Designing a Minibinder Against the Endopeptidase HycI

A methionine sits on a helix of the hydrogenase 3 maturation endopeptidase HycI, among several leucines, with glutamates and a lysine nearby. This site, on the protein from a candidate division WOR-3 bacterium, is the target of a 91-residue helical minibinder. All structures and binding outcomes here are computer predictions, not measurements.

Target sequence: MVLIIGVGNRDRGDDGIGSIIAESLIKEGFDNVLDCERIPENYLSKIIEQKPKKIIFIDAGDFGGKVGEIRVFKKEEWQNFKKFTFSTHTLPLNMLCSLIEKLINCEIHILGIQVKAIAFYQGLSEELKENLPKIIEQIKEFLKERKYGTYL

Starting binder sequence: SRKRGRRDLRVFLRLVDILEKYFPPYREELEEIKEKFREQLARKEPRFTEEDISELYRIFLIVLFMAENGELDEEEFERYLDRIEKILREN

Backbone model:
């Protein structure tokens, strides 16, 4: 079972993108998606109980790409992330990933979306908003090609 | 809900077990913390707020990450233990 987890703070500009995408996928009928908003650690017991074989986190990132660019990070990469590579309001996401691995046997990927700005305002930057439909379709294609979800 | 809170408490017990591996001299103190978590599991309704649960997760994440990286000294660890114990006393 593959669990898809959106993480983001909608009150911090582009940092909301992961939560927004998770909500969109849920509304489209995906049944293996969790929107953790800004505090994914509060969902740890729910995640552990589901005993997923694979987790795909969707989160805002700054990896030097074009705004809206998608990049998937495997353990060999995300375990070496510097503090704040994937900035949320709370703790670095790789801390949570490391803890999950201690609690269950699970493969974890981070799907990063290149953002323009993480700031003290609500909503996505204009540039990311314009790209949002394309980003969602790219994520759906990624999930379908790898058989990482069930959707109608 | 009551069922969700019980799941969080069971996770906290597992996290303390992991922590004992990093801090063997503190085993007695950590076992006392586990017993307080077990007492909460035995109640019909755990008294932890969502804020308490969030704070506990944050403490465990920080402490285990710093311990794994060799970045946590005993004085810092004791301060985190005091924060956990305070939450437990208040509930």
């Amino acid at each position: 079972m593959v669990l898809i987890i959106g993480v983001g703070n909608r009150d911090r500009g582009d940092d909301g993108i992961g939560s927004i995408i998770a909500e969109s996928l849920i509304k489209e009928g995906f049944d293996n998606v969790l929107d953790c908003e800004r505090i994914p650690e509060n969902y740890l017991s729910k995640i552990i109980e589901q005993k997923p074989k694979k987790i795909i986190f969707i989160d805002a990132g700054d990896f030097g790409g074009k705004v809206g660019e998608i990049r998937v990070f495997k353990k060999e990469e995300w375990q070496n992330f510097k503090k704040f590579t994937f900035s949320t309001h709370t703790l670095p996401l790789n801390m949570l990933c490391s803890l999950i691995e201690k609690l269950i046997n699970c493969e974890i990927h981070i799907l990063g979306i290149q953002v323009k700005a993480i700031a003290f305002y609500q909503g996505l930057s204009e540039e990311l908003k314009e790209n949002l439909p394309k980003i969602i379709e790219q994520i759906k294609e990624f999930l379908k090609e790898r058989k990482y979800g069930t959707y109608l | 809900s009551r069922k969700r809170g019980r799941r969080d408490l069971r996770v906290f017990l597992r996290l303390v077990d992991i922590l004992e591996k990093y801090f063997p001299p503190y085993r007695e103190e950590l076992e006392e913390i586990k017993e307080k978590f077990r007492e909460q599991l035995a109640r019909k309704e755990p008294r932890f707020t969502e804020e308490d649960i969030s704070e506990l997760y944050r403490i465990f994440l920080i402490v285990l990450f710093m311990a794994e990286n060799g970045e946590l000294d005993e004085e810092e660890f004791e301060r985190y233990l005091d924060r956990i114990e305070k939450i437990l006393r208040e509930n």

The binder presents its first and third helices to the target. From helix 3, Leu61, Ile62 and Phe65 meet a hydrophobic patch formed by the target's Leu91, Met95, Leu96 and Leu99, while Leu15 on helix 1 rests against Leu99 and Leu103. Salt bridges join the binder's Arg7, Arg58 and Glu68 to the target's Glu49, Glu41 and Lys102, respectively. Each design changes the binder alone and is built from, and compared with, the best so far, called the incumbent.

The first design combines Tyr26→Phe, Thr49→Ser and Leu61→Ile, and is predicted to strengthen the association with the target. Binder positions 26 and 49 lie in loops and make no lasting contact, so position 61 is the likeliest source of the gain. Isoleucine keeps the four hydrophobic partners of leucine but leaves the target's Glu41, against which the binder's Arg58 now packs. Branching nearer the backbone may fit the patch better. This design becomes the incumbent, with all three changes.

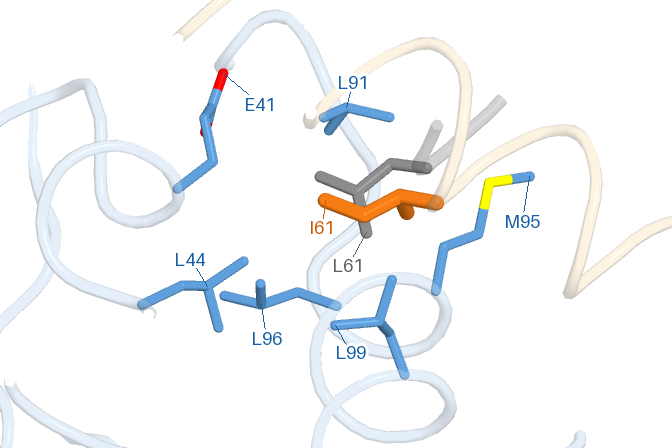
Leu61→Ile, with the old side chain gray, the new one orange, and target residues including Glu41, Leu91, Met95, Leu96 and Leu99 blue. Here and below, any dashes link polar atoms that lie close in one sampled model; some don't hold up in repeat predictions, and the text doesn't count them.

The variant with Phe48→Leu and Leu64→Val engages the target about as strongly as the incumbent in the model. The binder's loop residue 48 stays clear of the interface. On helix 3, Val64 retains the contact with the target's Lys102 and adds Leu99, while the binder's Tyr22 and Glu68 also gain contacts with Lys102. The additions bring no net benefit, and neither change is kept.

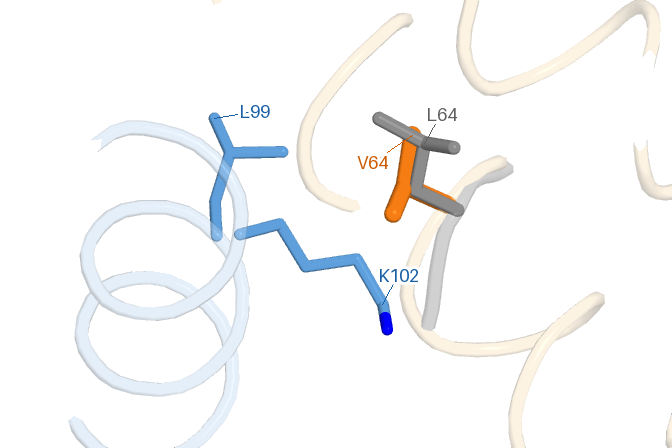
Leu64→Val beside the target's Leu99 and Lys102.

Together, Arg4→Glu, Tyr57→Arg and Phe65→Ser make predicted binding much weaker. Position 4 gives up a hydrogen bond to the backbone of the target's Asn42. Arg57 forms hydrogen bonds with the target's Glu41 backbone and Asn42, but loses the tyrosine's packing against Glu41 and Leu44. Ser65 still touches the target's Met95, though a small polar group can cover less of it than a ring. The cost cannot be divided among the three.

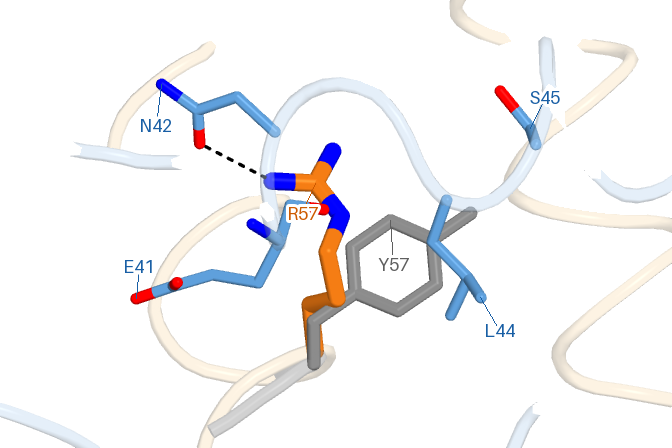
Tyr57→Arg near the target's Glu41, Asn42, Leu44 and Ser45.

Against the incumbent, Ser54→Asp, Phe60→Leu and Ile61→Leu give a far weaker computed association. Asp54 preserves the hydrogen bond to the target's Asn42, and position 60 loses only a glancing contact with Leu99. The restored Leu61 returns to the target's Glu41 and lets go of Met95 and Leu96, while the binder's Arg58 loses its salt bridge and its packing. A new negative charge near Glu41 may add to the disturbance.

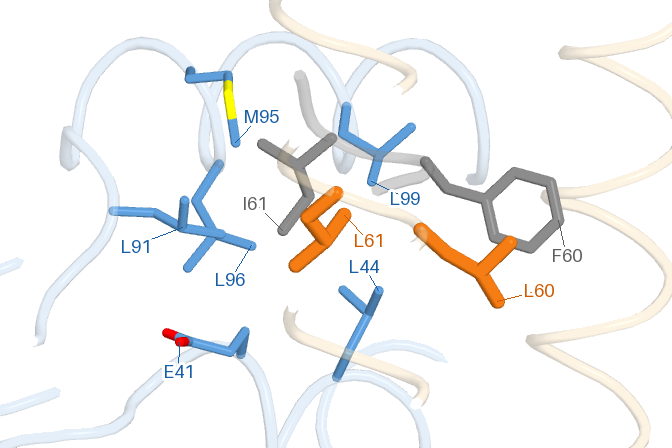
Ile61→Leu and Phe60→Leu, with the target's Glu41, Leu91, Met95, Leu96 and Leu99.

With the incumbent as the baseline, Arg7→Gln and Phe65→His lower the expected affinity. Glutamine is uncharged and cannot replace the salt bridge to the target's Glu49, which it only grazes. Histidine keeps a ring against the target's Met95, but a more polar one. Either change could account for the decline.

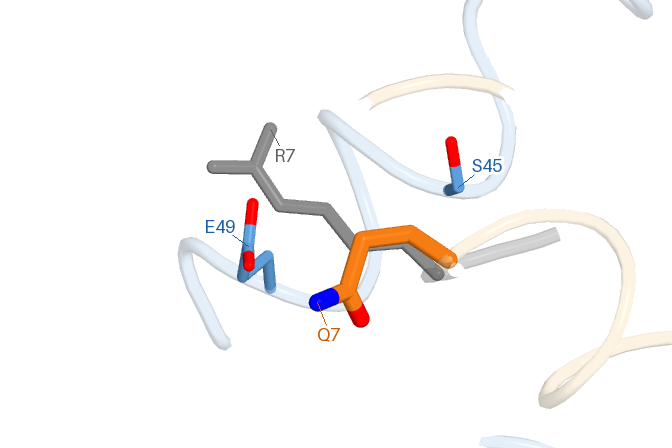
Arg7→Gln near the target's Ser45 and Glu49.

The next design, with Tyr57→Phe, Phe60→Trp and Ile61→Ser, weakens the modelled association. Phe57 packs as tyrosine did, and Trp60 remains at the fringe of the target's Leu99. Ser61, however, no longer reaches the target's Leu96 and places a hydroxyl among nonpolar side chains. That mismatch probably outweighs the few contacts gained elsewhere.

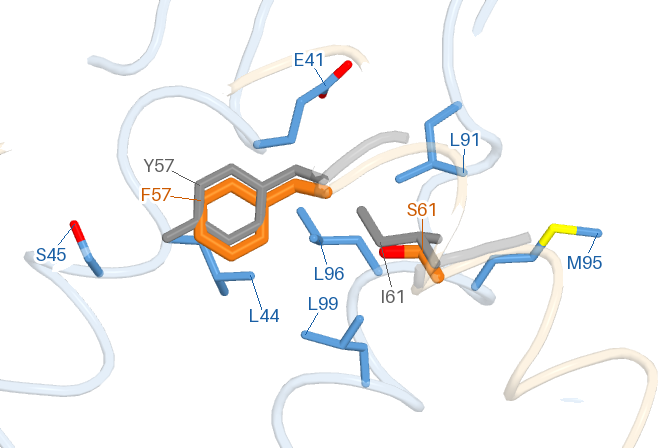
Ile61→Ser and Tyr57→Phe, with the target's Glu41, Leu44, Leu91, Met95, Leu96 and Leu99.

A variant carrying Arg4→Tyr, Arg14→Ser and Tyr22→Phe is predicted to engage the target less strongly than the incumbent. All three changes lie on helix 1. Arg14 both packs against the target's Leu103 and hydrogen bonds to its backbone, and serine is too short to do more than brush it. Position 4 also loses its bond to the target's Asn42, and position 22 its faint touch on Lys102.

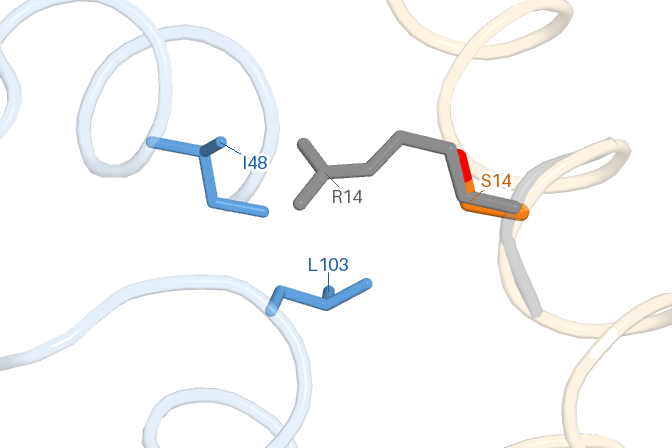
Arg14→Ser near the target's Ile48 and Leu103.

Pairing Tyr22→Phe with Tyr57→Ala makes predicted binding essentially no different. Alanine abandons the target's Leu44 and scarcely meets Glu41, although the binder's Val11 picks up Leu44 and may compensate. The ring at 57 therefore seems dispensable, and the previous decline more likely arose at position 4 or 14 than at 22. The incumbent stays.

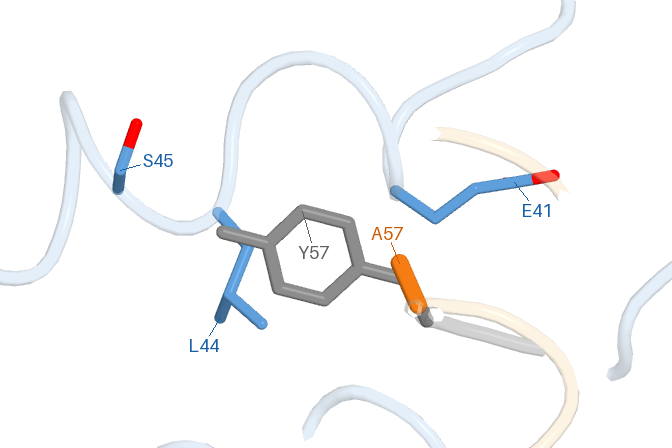
Tyr57→Ala beside the target's Glu41, Leu44 and Ser45.

Compared with the incumbent, Leu15→Ala and Phe65→Leu are predicted to bind far more weakly. The model cannot place this binder with confidence, so its contacts cannot be read. Both changes shrink hydrophobic side chains, one formerly on the target's Leu99 and Leu103 and the other on Met95, and may loosen both helices at once.

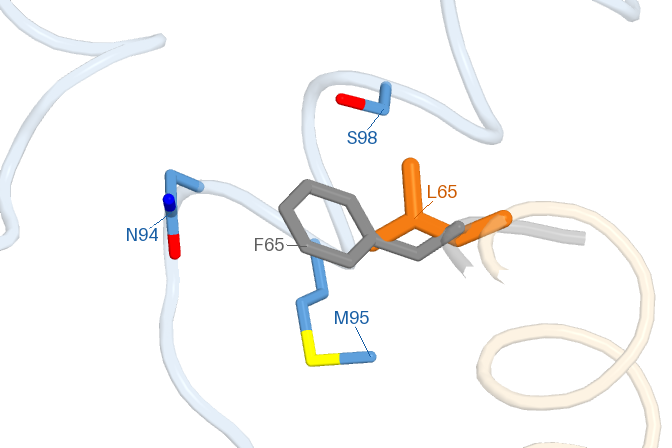
Phe65→Leu with the target's Asn94, Met95 and Ser98.

Introducing Val11→Leu and Ile61→Trp sharply lowers computed affinity. Leu11 extends beyond the target's Ser45 to Leu44 and Leu103. Trp61 gains the target's Glu41 and Leu44 but loses Met95. With two enlarged side chains converging on Leu44, crowding is a plausible cause. Touching more residues need not mean fitting them better.

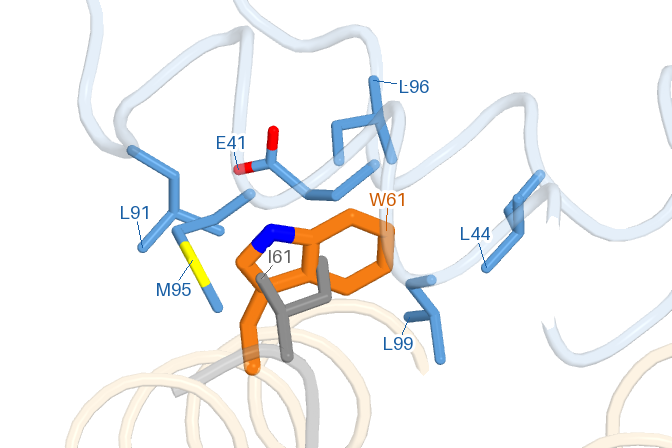
Ile61→Trp among the target's Glu41, Leu44, Leu91, Met95, Leu96 and Leu99.

Relative to the incumbent, Arg14→Gln and Leu15→Phe greatly weaken the predicted association. Gln14 loses both the hydrogen bond and the packing at the target's Leu103. Phe15 keeps the target's Leu99 and Leu103 and reaches Leu44, but its ring may be too bulky for the space. The larger side chain evidently does not make up for what is lost.

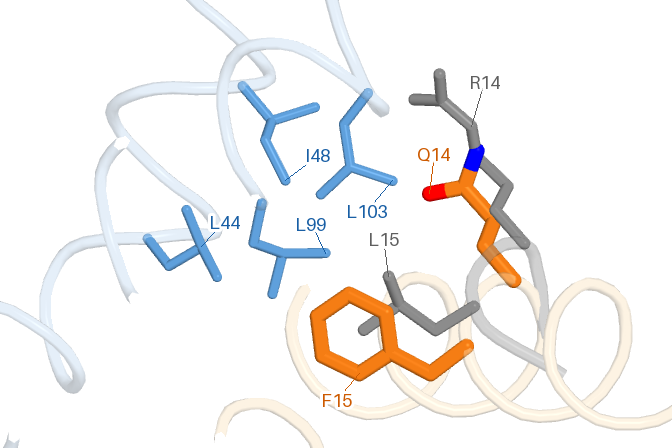
Leu15→Phe and Arg14→Gln, with the target's Leu44, Ile48, Leu99 and Leu103.

The Arg4→Glu and Glu68→Asp variant engages the target more strongly than the incumbent in the model. Glu4 forfeits the bond to the target's Asn42 backbone and only skims Ser45, so that bond appears unnecessary. Asp68 maintains the salt bridge to the target's Lys102 with a shorter side chain, and the binder's Tyr22 now hydrogen bonds to the same lysine. The shorter acid may hold Lys102 more favorably, but the tyrosine bond also appeared in the second design without benefit, and the contacts do not settle the cause. Both changes enter the new incumbent.

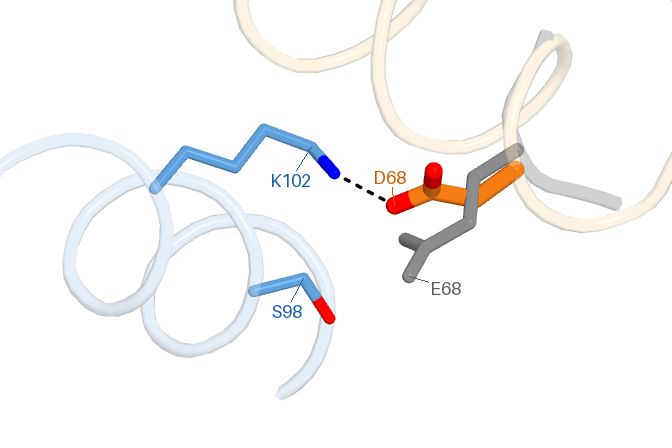
Glu68→Asp beside the target's Ser98 and Lys102.

On this background, Glu20→Ile, Tyr57→Arg and Phe65→Ser make expected binding weaker. Position 20 has no lasting contact. Arg57 again trades packing on the target's Glu41 and Leu44 for contact with Asn42, and Ser65 offers Met95 little surface. The binder also loses the Arg58 salt bridge and the Tyr22 hydrogen bond. Since the design with alanine at 57 held level, the harm may come from the added charge beside Arg58, from Ser65, or from both.

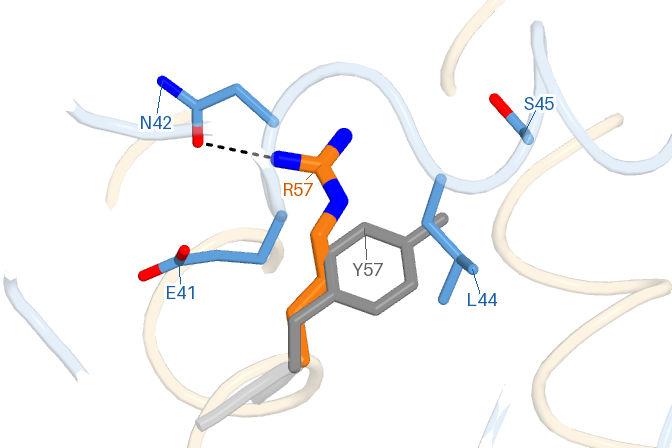
Tyr57→Arg with the target's Glu41, Asn42, Leu44 and Ser45.

Against the incumbent, Arg14→Lys and Arg58→Tyr give weaker modelled binding. Lysine keeps the positive charge yet loses the backbone bond at the target's Leu103, suggesting that arginine's reach and guanidinium group matter there. Tyr58 still packs on the target's Leu91 but cannot form a salt bridge with Glu41. Either loss could be responsible.

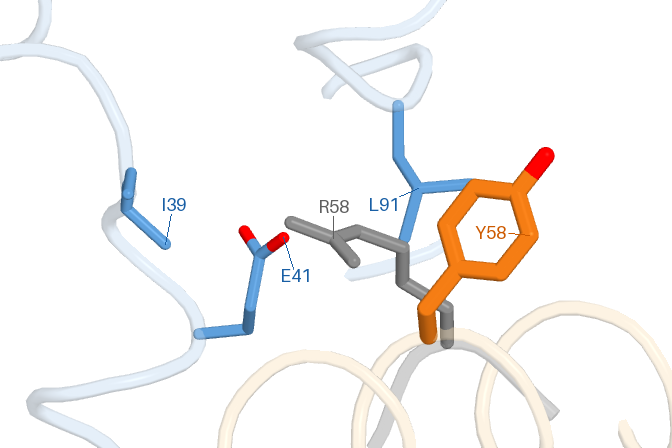
Arg58→Tyr near the target's Ile39, Glu41 and Leu91.

With the incumbent as the baseline, Phe65→Ser and Glu74→Asp lower predicted affinity. Position 74, on helix 4, makes no lasting contact with either acid, so this design points fairly directly to position 65. Serine remains against the target's Met95, but probably buries much less of it than phenylalanine does.

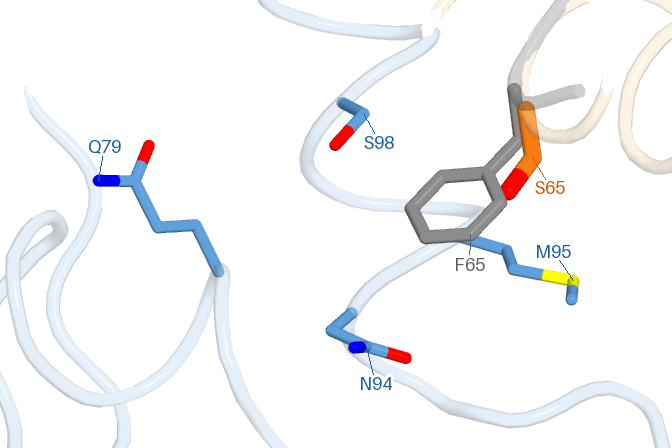
Phe65→Ser near the target's Gln79, Asn94, Met95 and Ser98.

The best design overall thus carries Arg4→Glu, Tyr26→Phe, Thr49→Ser, Leu61→Ile and Glu68→Asp. It is predicted to bind far more strongly than the starting binder, with a confidently modelled interface.

Final binder sequence: SRKEGRRDLRVFLRLVDILEKYFPPFREELEEIKEKFREQLARKEPRFSEEDISELYRIFIIVLFMADNGELDEEEFERYLDRIEKILREN

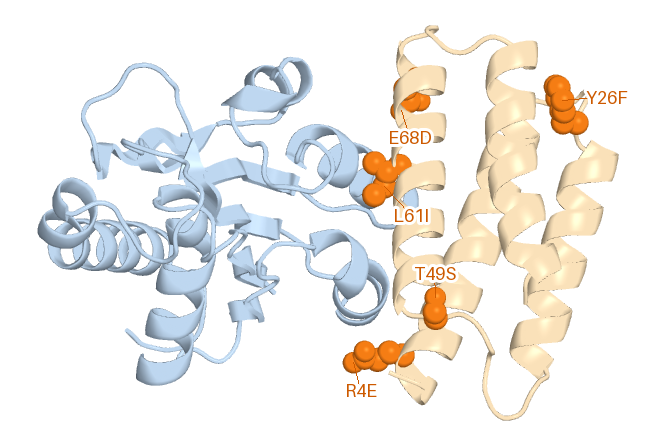
The whole final complex, with the target pale blue, the binder pale orange, and side chains that differ from the start shown as orange spheres.

The predictions favor a closely fitted hydrophobic center: isoleucine at binder position 61 against the target's Leu91, Met95, Leu96 and Leu99, phenylalanine at 65 over Met95, and leucine at 15 against Leu99 and Leu103. Around it, they favor arginines at 7 and 58 for the target's Glu49 and Glu41, arginine at 14 for the Leu103 backbone, and aspartate at 68 for Lys102. Binder positions 4, 57 and 64 appear more tolerant. Because the changes come in groups, these preferences remain inferences, but they argue against polar side chains at 61 or 65, extra bulk at 11, 15 or 61, arginine at 57, and replacing any of the three arginines that border the patch.